Side-chain edits in a minibinder against the flagellar protein FlgN

The helical surface of FlgN at this site mixes nonpolar patches with many arginines, whose side chains offer both a positive charge and a hydrocarbon stem. A binder must cover the nonpolar surface while accommodating those charges. The target was FlgN from Planctomycetota, and the binder had 78 residues. All structures and binding effects described here were computed, and none was measured.

Target sequence: MTTNAVSDVLSEGFRRLEQLLDEQCAHYRRVDEIVDAQRESLRGADVESLVSLSTEERELLEKIRVIDHRRVELVSAIASEIGLATKASPALSDLIEHSGSRRSRLVTIADELRQLIAKTRAASRVVRTAAEGLARHMQGIVQSVEQGLSRSGIYERTGRIVSGPPRHSAIDIRS

Starting binder sequence: TIALKQFKKFYKALMQLIKRKKELDSPIYEFAASFFDGYEEDDDGEEEEAEEAAELIEKARKAFQKLKREIKEELEDQ

Modelled complex:
């Protein structure tokens, strides 16, 4: 009796955990697609794609954070049901032996999520490094343009400076 | 000024992209490290990642070169 009743409660808790991890895998697969598209957009200097992909990525990151928060709450509830000593951040390994028939599926989904996270982080580092390098290159061009305009005195001379008055800083330019 | 506007849009898009990548990395690592025992940074691919990034930068620079020439011409024409 008690063993079966406890197993049903724990089985439902682990079922929900499985669902959350599966949803998170779907989100990370989409982020990975976005990162691939970011690489292609950089190759072609496709500004419009970069802008739209950045928006979608932010929305996905928010979904990922929501799922992760719900996962933390669910894991804490499962740990409490099992009677674990209060552990601030229970890991999957602390719980998995109590998952019964769901153990194999949970291990598989967790391994997939772990691999997706690692893949996504590695690909994102490449994109970030490339974007930072290209941005540094473009800063040099910006400085050259601003120096040319400043030497001509065009912006300060006209006063209309189409500039939102870049007085000092107009160095300061810009403008 | 059309070329300069496109230049500024591209630069702004890059800065936004960099910001998103910074926002992504730390929270994801922290959750992974707490949930998966033994989760660590993978350093094995640093050289490959650097090479891939350099290739990507070079491709982007080439696609960008036309815009760069147009900006120079606009500056000379005033």
């Amino acid at each position: 009796m008690t063993t079966n009743a406890v197993s049903d409660v724990l089985s439902e808790g682990f079922r929900r955990l499985e669902q959350l991890l599966d949803e998170q895998c779907a989100h990370y697969r989409r982020v990975d697609e976005i990162v691939d598209a970011q690489r292609e957009s950089l190759r072609g200097a496709d500004v419009e794609s970069l802008v739209s992909l950045s928006t979608e990525e932010r929305e996905l990151l928010e979904k990922i954070r929501v799922i992760d928060h719900r996962r933390v709450e669910l894991v804490s509830a499962i740990a409490s049901e099992i009677g674990l000593a209060t552990k601030a951040s229970p890991a999957l390994s602390d719980l998995i032996e109590h998952s019964g028939s769901r153990r194999s599926r949970l291990v598989t989904i967790a391994d997939e999520l772990r691999q997706l996270i690692a893949k996504t982080r590695a690909a994102s580092r490449v994109v970030r490094t490339a974007a930072e390098g290209l941005a540094r290159h473009m800063q040099g061009i910006v400085q050259s343009v601003e120096q040319g305009l400043s030497r001509s005195g065009i912006y300060e001379r006209t006063g209309r400076i189409v500039s939102g008055p870049p007085r000092h800083s107009a160095i300061d330019i810009r403008s | 000024t059309i070329a300069l506007k496109q230049f500024k849009k591209f630069y702004k898009a890059l800065m936004q992209l960099i910001k998103r990548k910074k926002e992504l990395d730390s929270p994801i690592y922290e959750f992974a490290a707490s949930f998966f025992d033994g989760y660590e940074e993978d350093d094995d691919g640093e050289e490959e990642e650097a090479e891939e990034a350099a290739e990507l930068i070079e491709k982007a620079r080439k696609a960008f070169q036309k815009l760069k020439r147009e900006i120079k011409e606009e500056l000379e024409d005033q």

Each step edited the working design, meaning the best binder up to that point. Edited residues belong to the binder, and their contact partners belong to the target.

Step 1 introduced E49I+L56I in the second helix. Glu49 had formed a salt bridge with target Arg125 and touched Val126, while Leu56 had rested against Arg39, Leu42, Arg43 and Ala130. The sequence containing both edits was predicted to bind more tightly and became the working design. Ile49 lay against Arg125 and Val126, and Ile56 kept the leucine's partners. Improved nonpolar packing may have outweighed the lost salt bridge, but neither edit was tested alone.

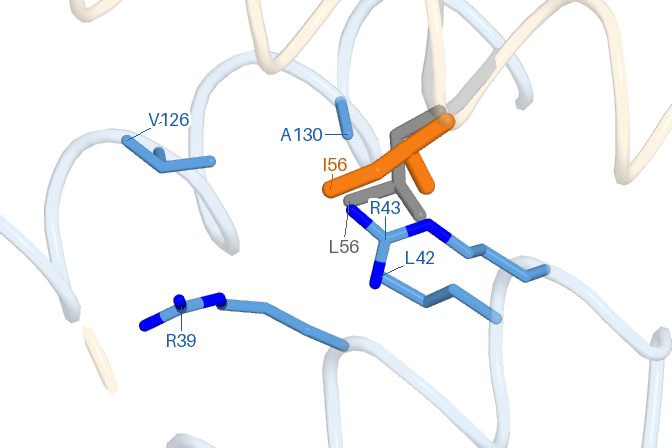
L56I beside target Arg39, Leu42, Arg43, Val126 and Ala130, with the old side chain gray, the new one orange and target residues blue. Here and below, any dashes link polar atoms that lie close in one sampled model; the text follows the consensus of the predictions, so the two can differ.

Step 2 made Y11L+Y39L. Tyr11, in the first helix, had contacted target Ala135 and Met138, and Tyr39, in the loop, had contacted Arg114. Predicted affinity was neither gained nor lost, and the edits were dropped. The leucines retained these partners, with Leu11 also reaching Gln139, so neither contact appeared to require an aromatic ring.

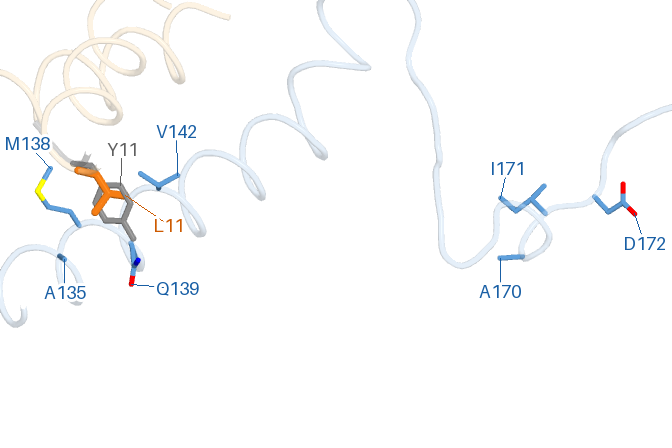
Y11L with target Ala135, Met138, Gln139, Val142 and Ala170 to Asp172.

Step 3 applied E52K+E55I to the second helix. Both glutamates had paired with target Arg43, and Glu52 had also engaged Arg39 and Val126. Carrying these edits, the binder formed a modelled interaction that matched that of the working design, which was retained. Lys52 touched only Val126, and Ile55 had no stable partner. The salt bridges may have contributed little, as is common where water competes for charged groups.

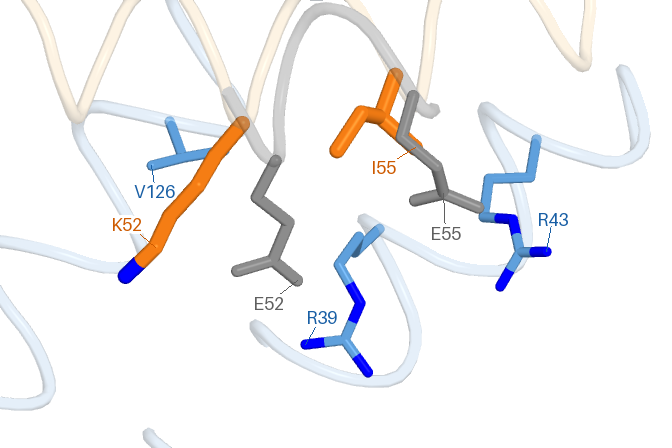
E52K+E55I with target Arg39, Arg43 and Val126.

Step 4 tested S34D+F64A. Ser34, late in the first helix, had grazed target Arg71 and Ser89 to Ala91, while Phe64, in the second, had leaned on Met138. Computed binding was on a par with the working design, and neither edit was kept. Asp34 gained a salt bridge to Arg71 and a hydrogen bond to Ser89, whereas Ala64 only brushed Ala45. A gain and a loss may have cancelled, or both may have been small.

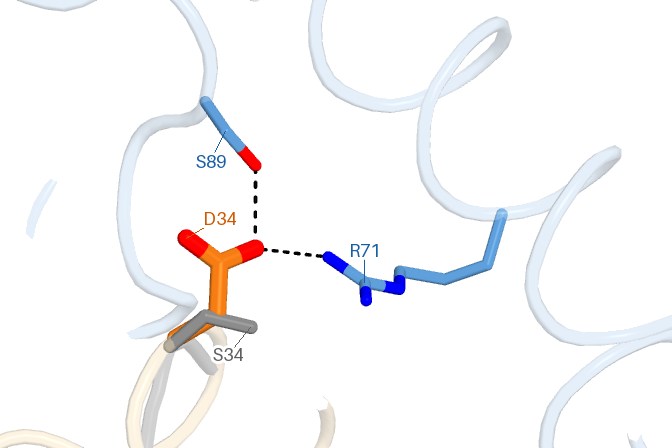
S34D with target Arg71 and Ser89.

Step 5 combined Y29V+Q78E. Tyr29, in the first helix, had lain against target Arg121, and the terminal Gln78 had made glancing contact with Ser152. The pair was predicted to be neutral for binding and was set aside. Val29 scarcely reached Arg121 and Glu78 had no lasting contact, suggesting that both positions were peripheral.

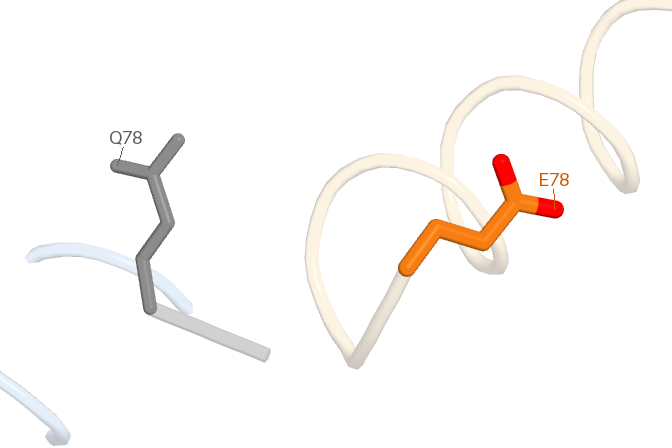
Q78E, with the old binder laid onto the new pose and no target residue near enough to draw.

Step 6 examined Y39L alone, replacing the loop tyrosine that touched target Arg114. The modelled complex held together as tightly as that of the working design, which stayed unchanged. Leu39 preserved the contact, consistent with step 2 and with either side chain serving to cover the arginine.

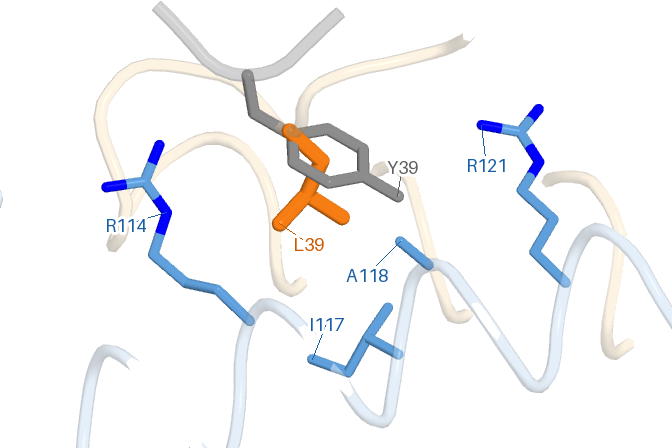
Y39L with target Arg114, Ile117, Ala118 and Arg121.

Step 7 introduced E46A in the second helix, where Glu46 had formed a salt bridge with target Arg125. This sequence was predicted to bind with unchanged tightness and was not pursued. Ala46 made no persistent contact, so this charge pair also appeared dispensable.

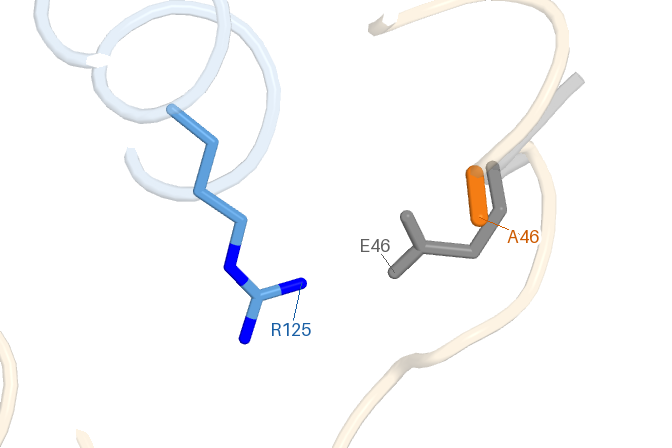
E46A with target Arg125.

Step 8 made P27V in the first helix, where Pro27 had lacked any steady contact with the target. As a result, predicted affinity rose, and the edit joined the working design. Val27 settled against target Leu61, Ile64 and Arg65, and binder Leu24 gained contact with target Val31. The valine probably helped by covering an unused, largely nonpolar patch. Replacing proline also restored a backbone amide hydrogen, which may have steadied the helix.

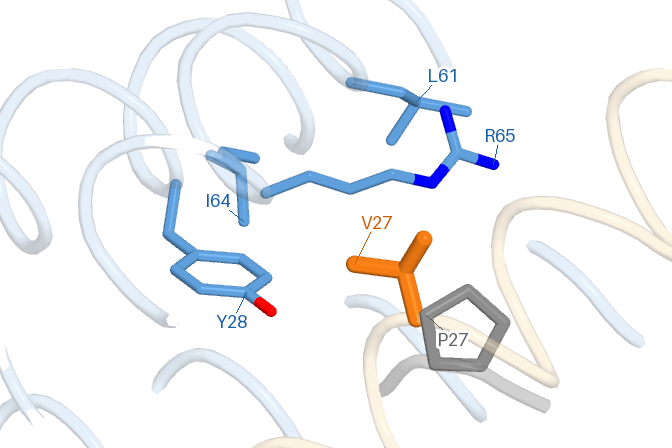
P27V with target Tyr28, Leu61, Ile64 and Arg65.

Step 9 applied R61I+F64A to the second helix. Both original residues had touched target His137, with Arg61 also hydrogen bonding to it. With these edits, the computed interaction was as strong as that of the working design, and they were not adopted. Ile61 still met His137, while Ala64 again only skimmed Ala45. Neither the hydrogen bond nor the phenyl ring seemed essential.

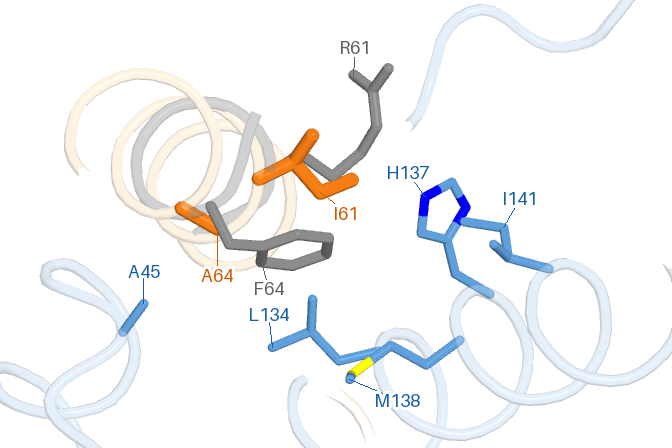
R61I+F64A with target Ala45, Leu134, His137, Met138 and Ile141.

Step 10 tested F10I+D25E in the first helix. Phe10 had sat against target Ala45, Val47, Leu50 and Met138, and Asp25 had paired with Arg121. The predicted result was parity with the working design, so the pair was discarded. Ile10 kept only Val47 and Met138. The longer Glu25 switched to Arg128 and hydrogen bonded to Ser124, perhaps exchanging one charge pair for an equivalent one.

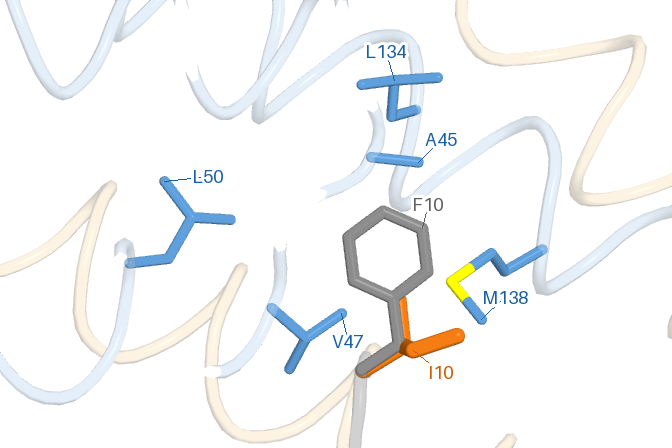
F10I with target Ala45, Val47, Leu50, Leu134 and Met138.

Step 11 combined A53R+R61H in the second helix. Ala53 had fitted against target Thr129 and Ala130, and Arg61 had hydrogen bonded to His137. The pair was predicted to be detrimental to binding and was rejected. Arg53 retained the alanine's partners, while His61 touched Leu134 and His137 without the hydrogen bond. Because step 9 had tolerated losing that bond, the bulky, positive Arg53 near an arginine-rich surface was the likelier cause, although no variant isolated it.

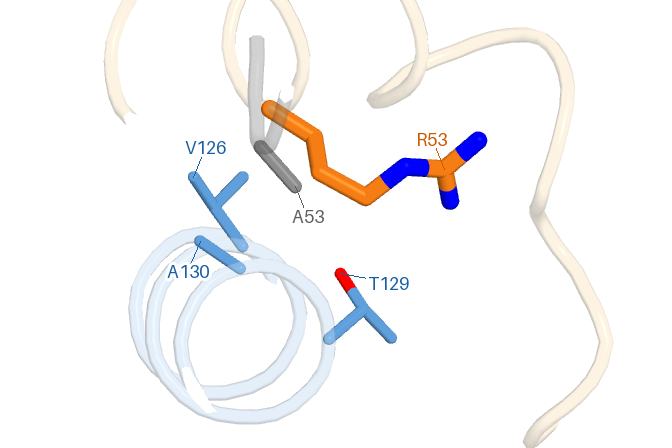
A53R with target Val126, Thr129 and Ala130.

Step 12 introduced A63I in the second helix, where Ala63 had touched target Gly44. The variant complex was computed to be about as tight as that of the working design, which was retained. Ile63 additionally reached Ala45, but these small target residues may have offered little extra surface to bury.

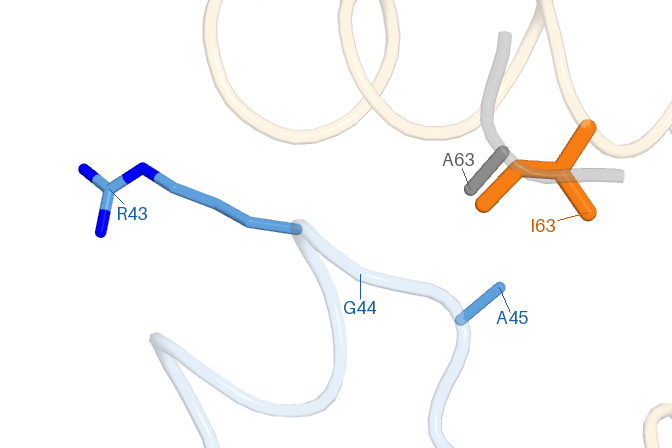
A63I with target Arg43, Gly44 and Ala45.

Step 13 examined F10I alone, removing the ring that contacted target Ala45, Val47, Leu50 and Met138. The sequence was expected to bind just as tightly, and the edit was not carried forward. As in step 10, Ile10 retained Val47 and Met138, suggesting that a smaller hydrophobic side chain sufficed.

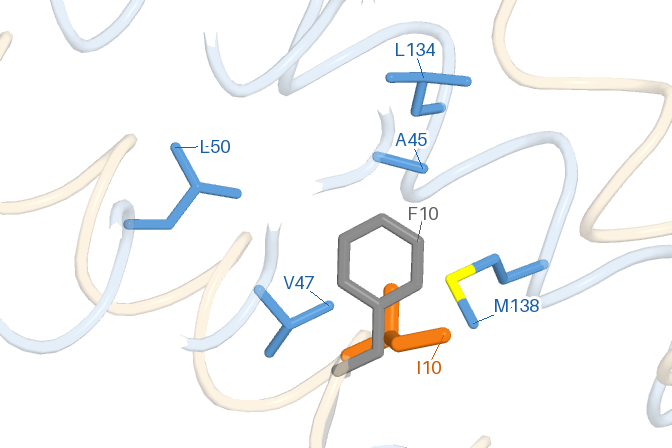
F10I as a single edit, with target Ala45, Val47, Leu50, Leu134 and Met138.

Step 14 made I56Q, where Ile56 had nestled among target Arg39, Leu42, Arg43 and Ala130. Predicted affinity fell sharply as a result, and isoleucine was kept. Gln56 still met the arginines but lost Leu42 and Ala130, and binder Glu52 and Glu55 no longer paired with Arg43. The polar amide was probably a poor match for a nonpolar recess that both leucine and isoleucine had reached.

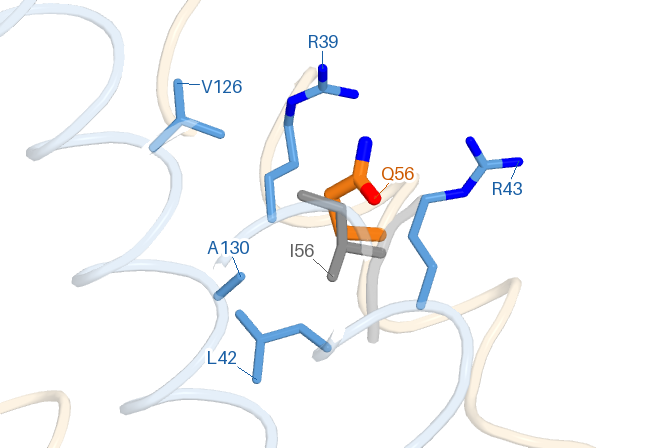
I56Q with target Arg39, Leu42, Arg43, Val126 and Ala130.

Step 15 applied K59D to the second helix, where Lys59 had lain against the like-charged target Arg43. Carrying K59D, the binder formed a predicted interaction equal to that of the working design, which remained in place. Asp59 made a salt bridge to Arg43, but binder Glu52 and Glu55 lost theirs, suggesting that the arginine had merely changed partners.

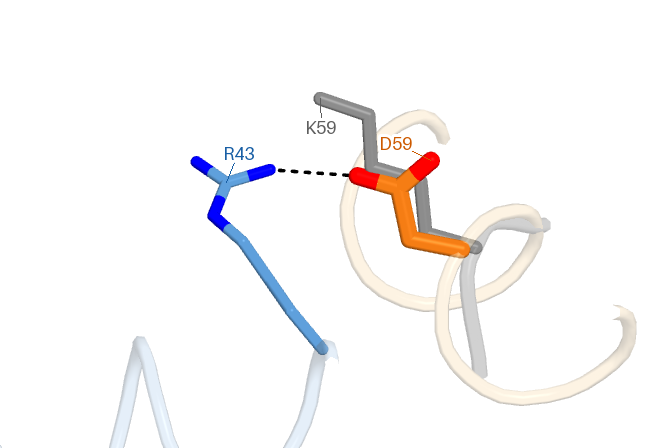
K59D with target Arg43.

The best design carried P27V+E49I+L56I and was predicted, with a confidently modelled interface, to bind far better than the starting binder.

Final binder sequence: TIALKQFKKFYKALMQLIKRKKELDSVIYEFAASFFDGYEEDDDGEEEIAEEAAEIIEKARKAFQKLKREIKEELEDQ

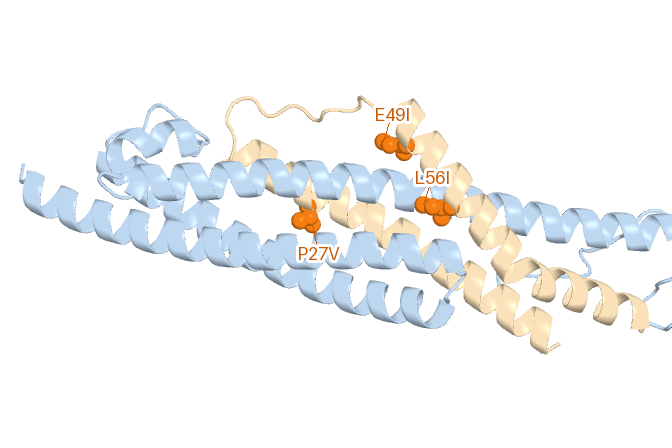
The whole final complex, with the target pale blue, the binder pale orange and side chains that differ from the start as orange spheres.

Overall, the predictions favored nonpolar packing over additional charge pairs. They supported a branched hydrophobic residue at binder position 56, facing target Leu42 and Ala130, and valine at position 27, facing Leu61, Ile64 and Arg65. Isoleucine at position 49, against Arg125 and Val126, was favored only as part of a pair of edits. Binder Phe7, Leu14, Leu17, Ile28, Phe31, Phe35 and Phe36 supplied further hydrophobic contacts, and Lys21 engaged target Gln38 and Glu57, but none of these was varied.

Positions 10, 11 and 39 accepted aliphatic replacements for their rings, and position 64 tolerated alanine in paired edits. Adding or removing salt bridges at positions 34, 46, 52, 55 and 59 brought no net predicted change. The predictions argued most strongly against a polar residue such as glutamine at position 56 and, less certainly, against replacing the small Ala53 with a large cationic side chain.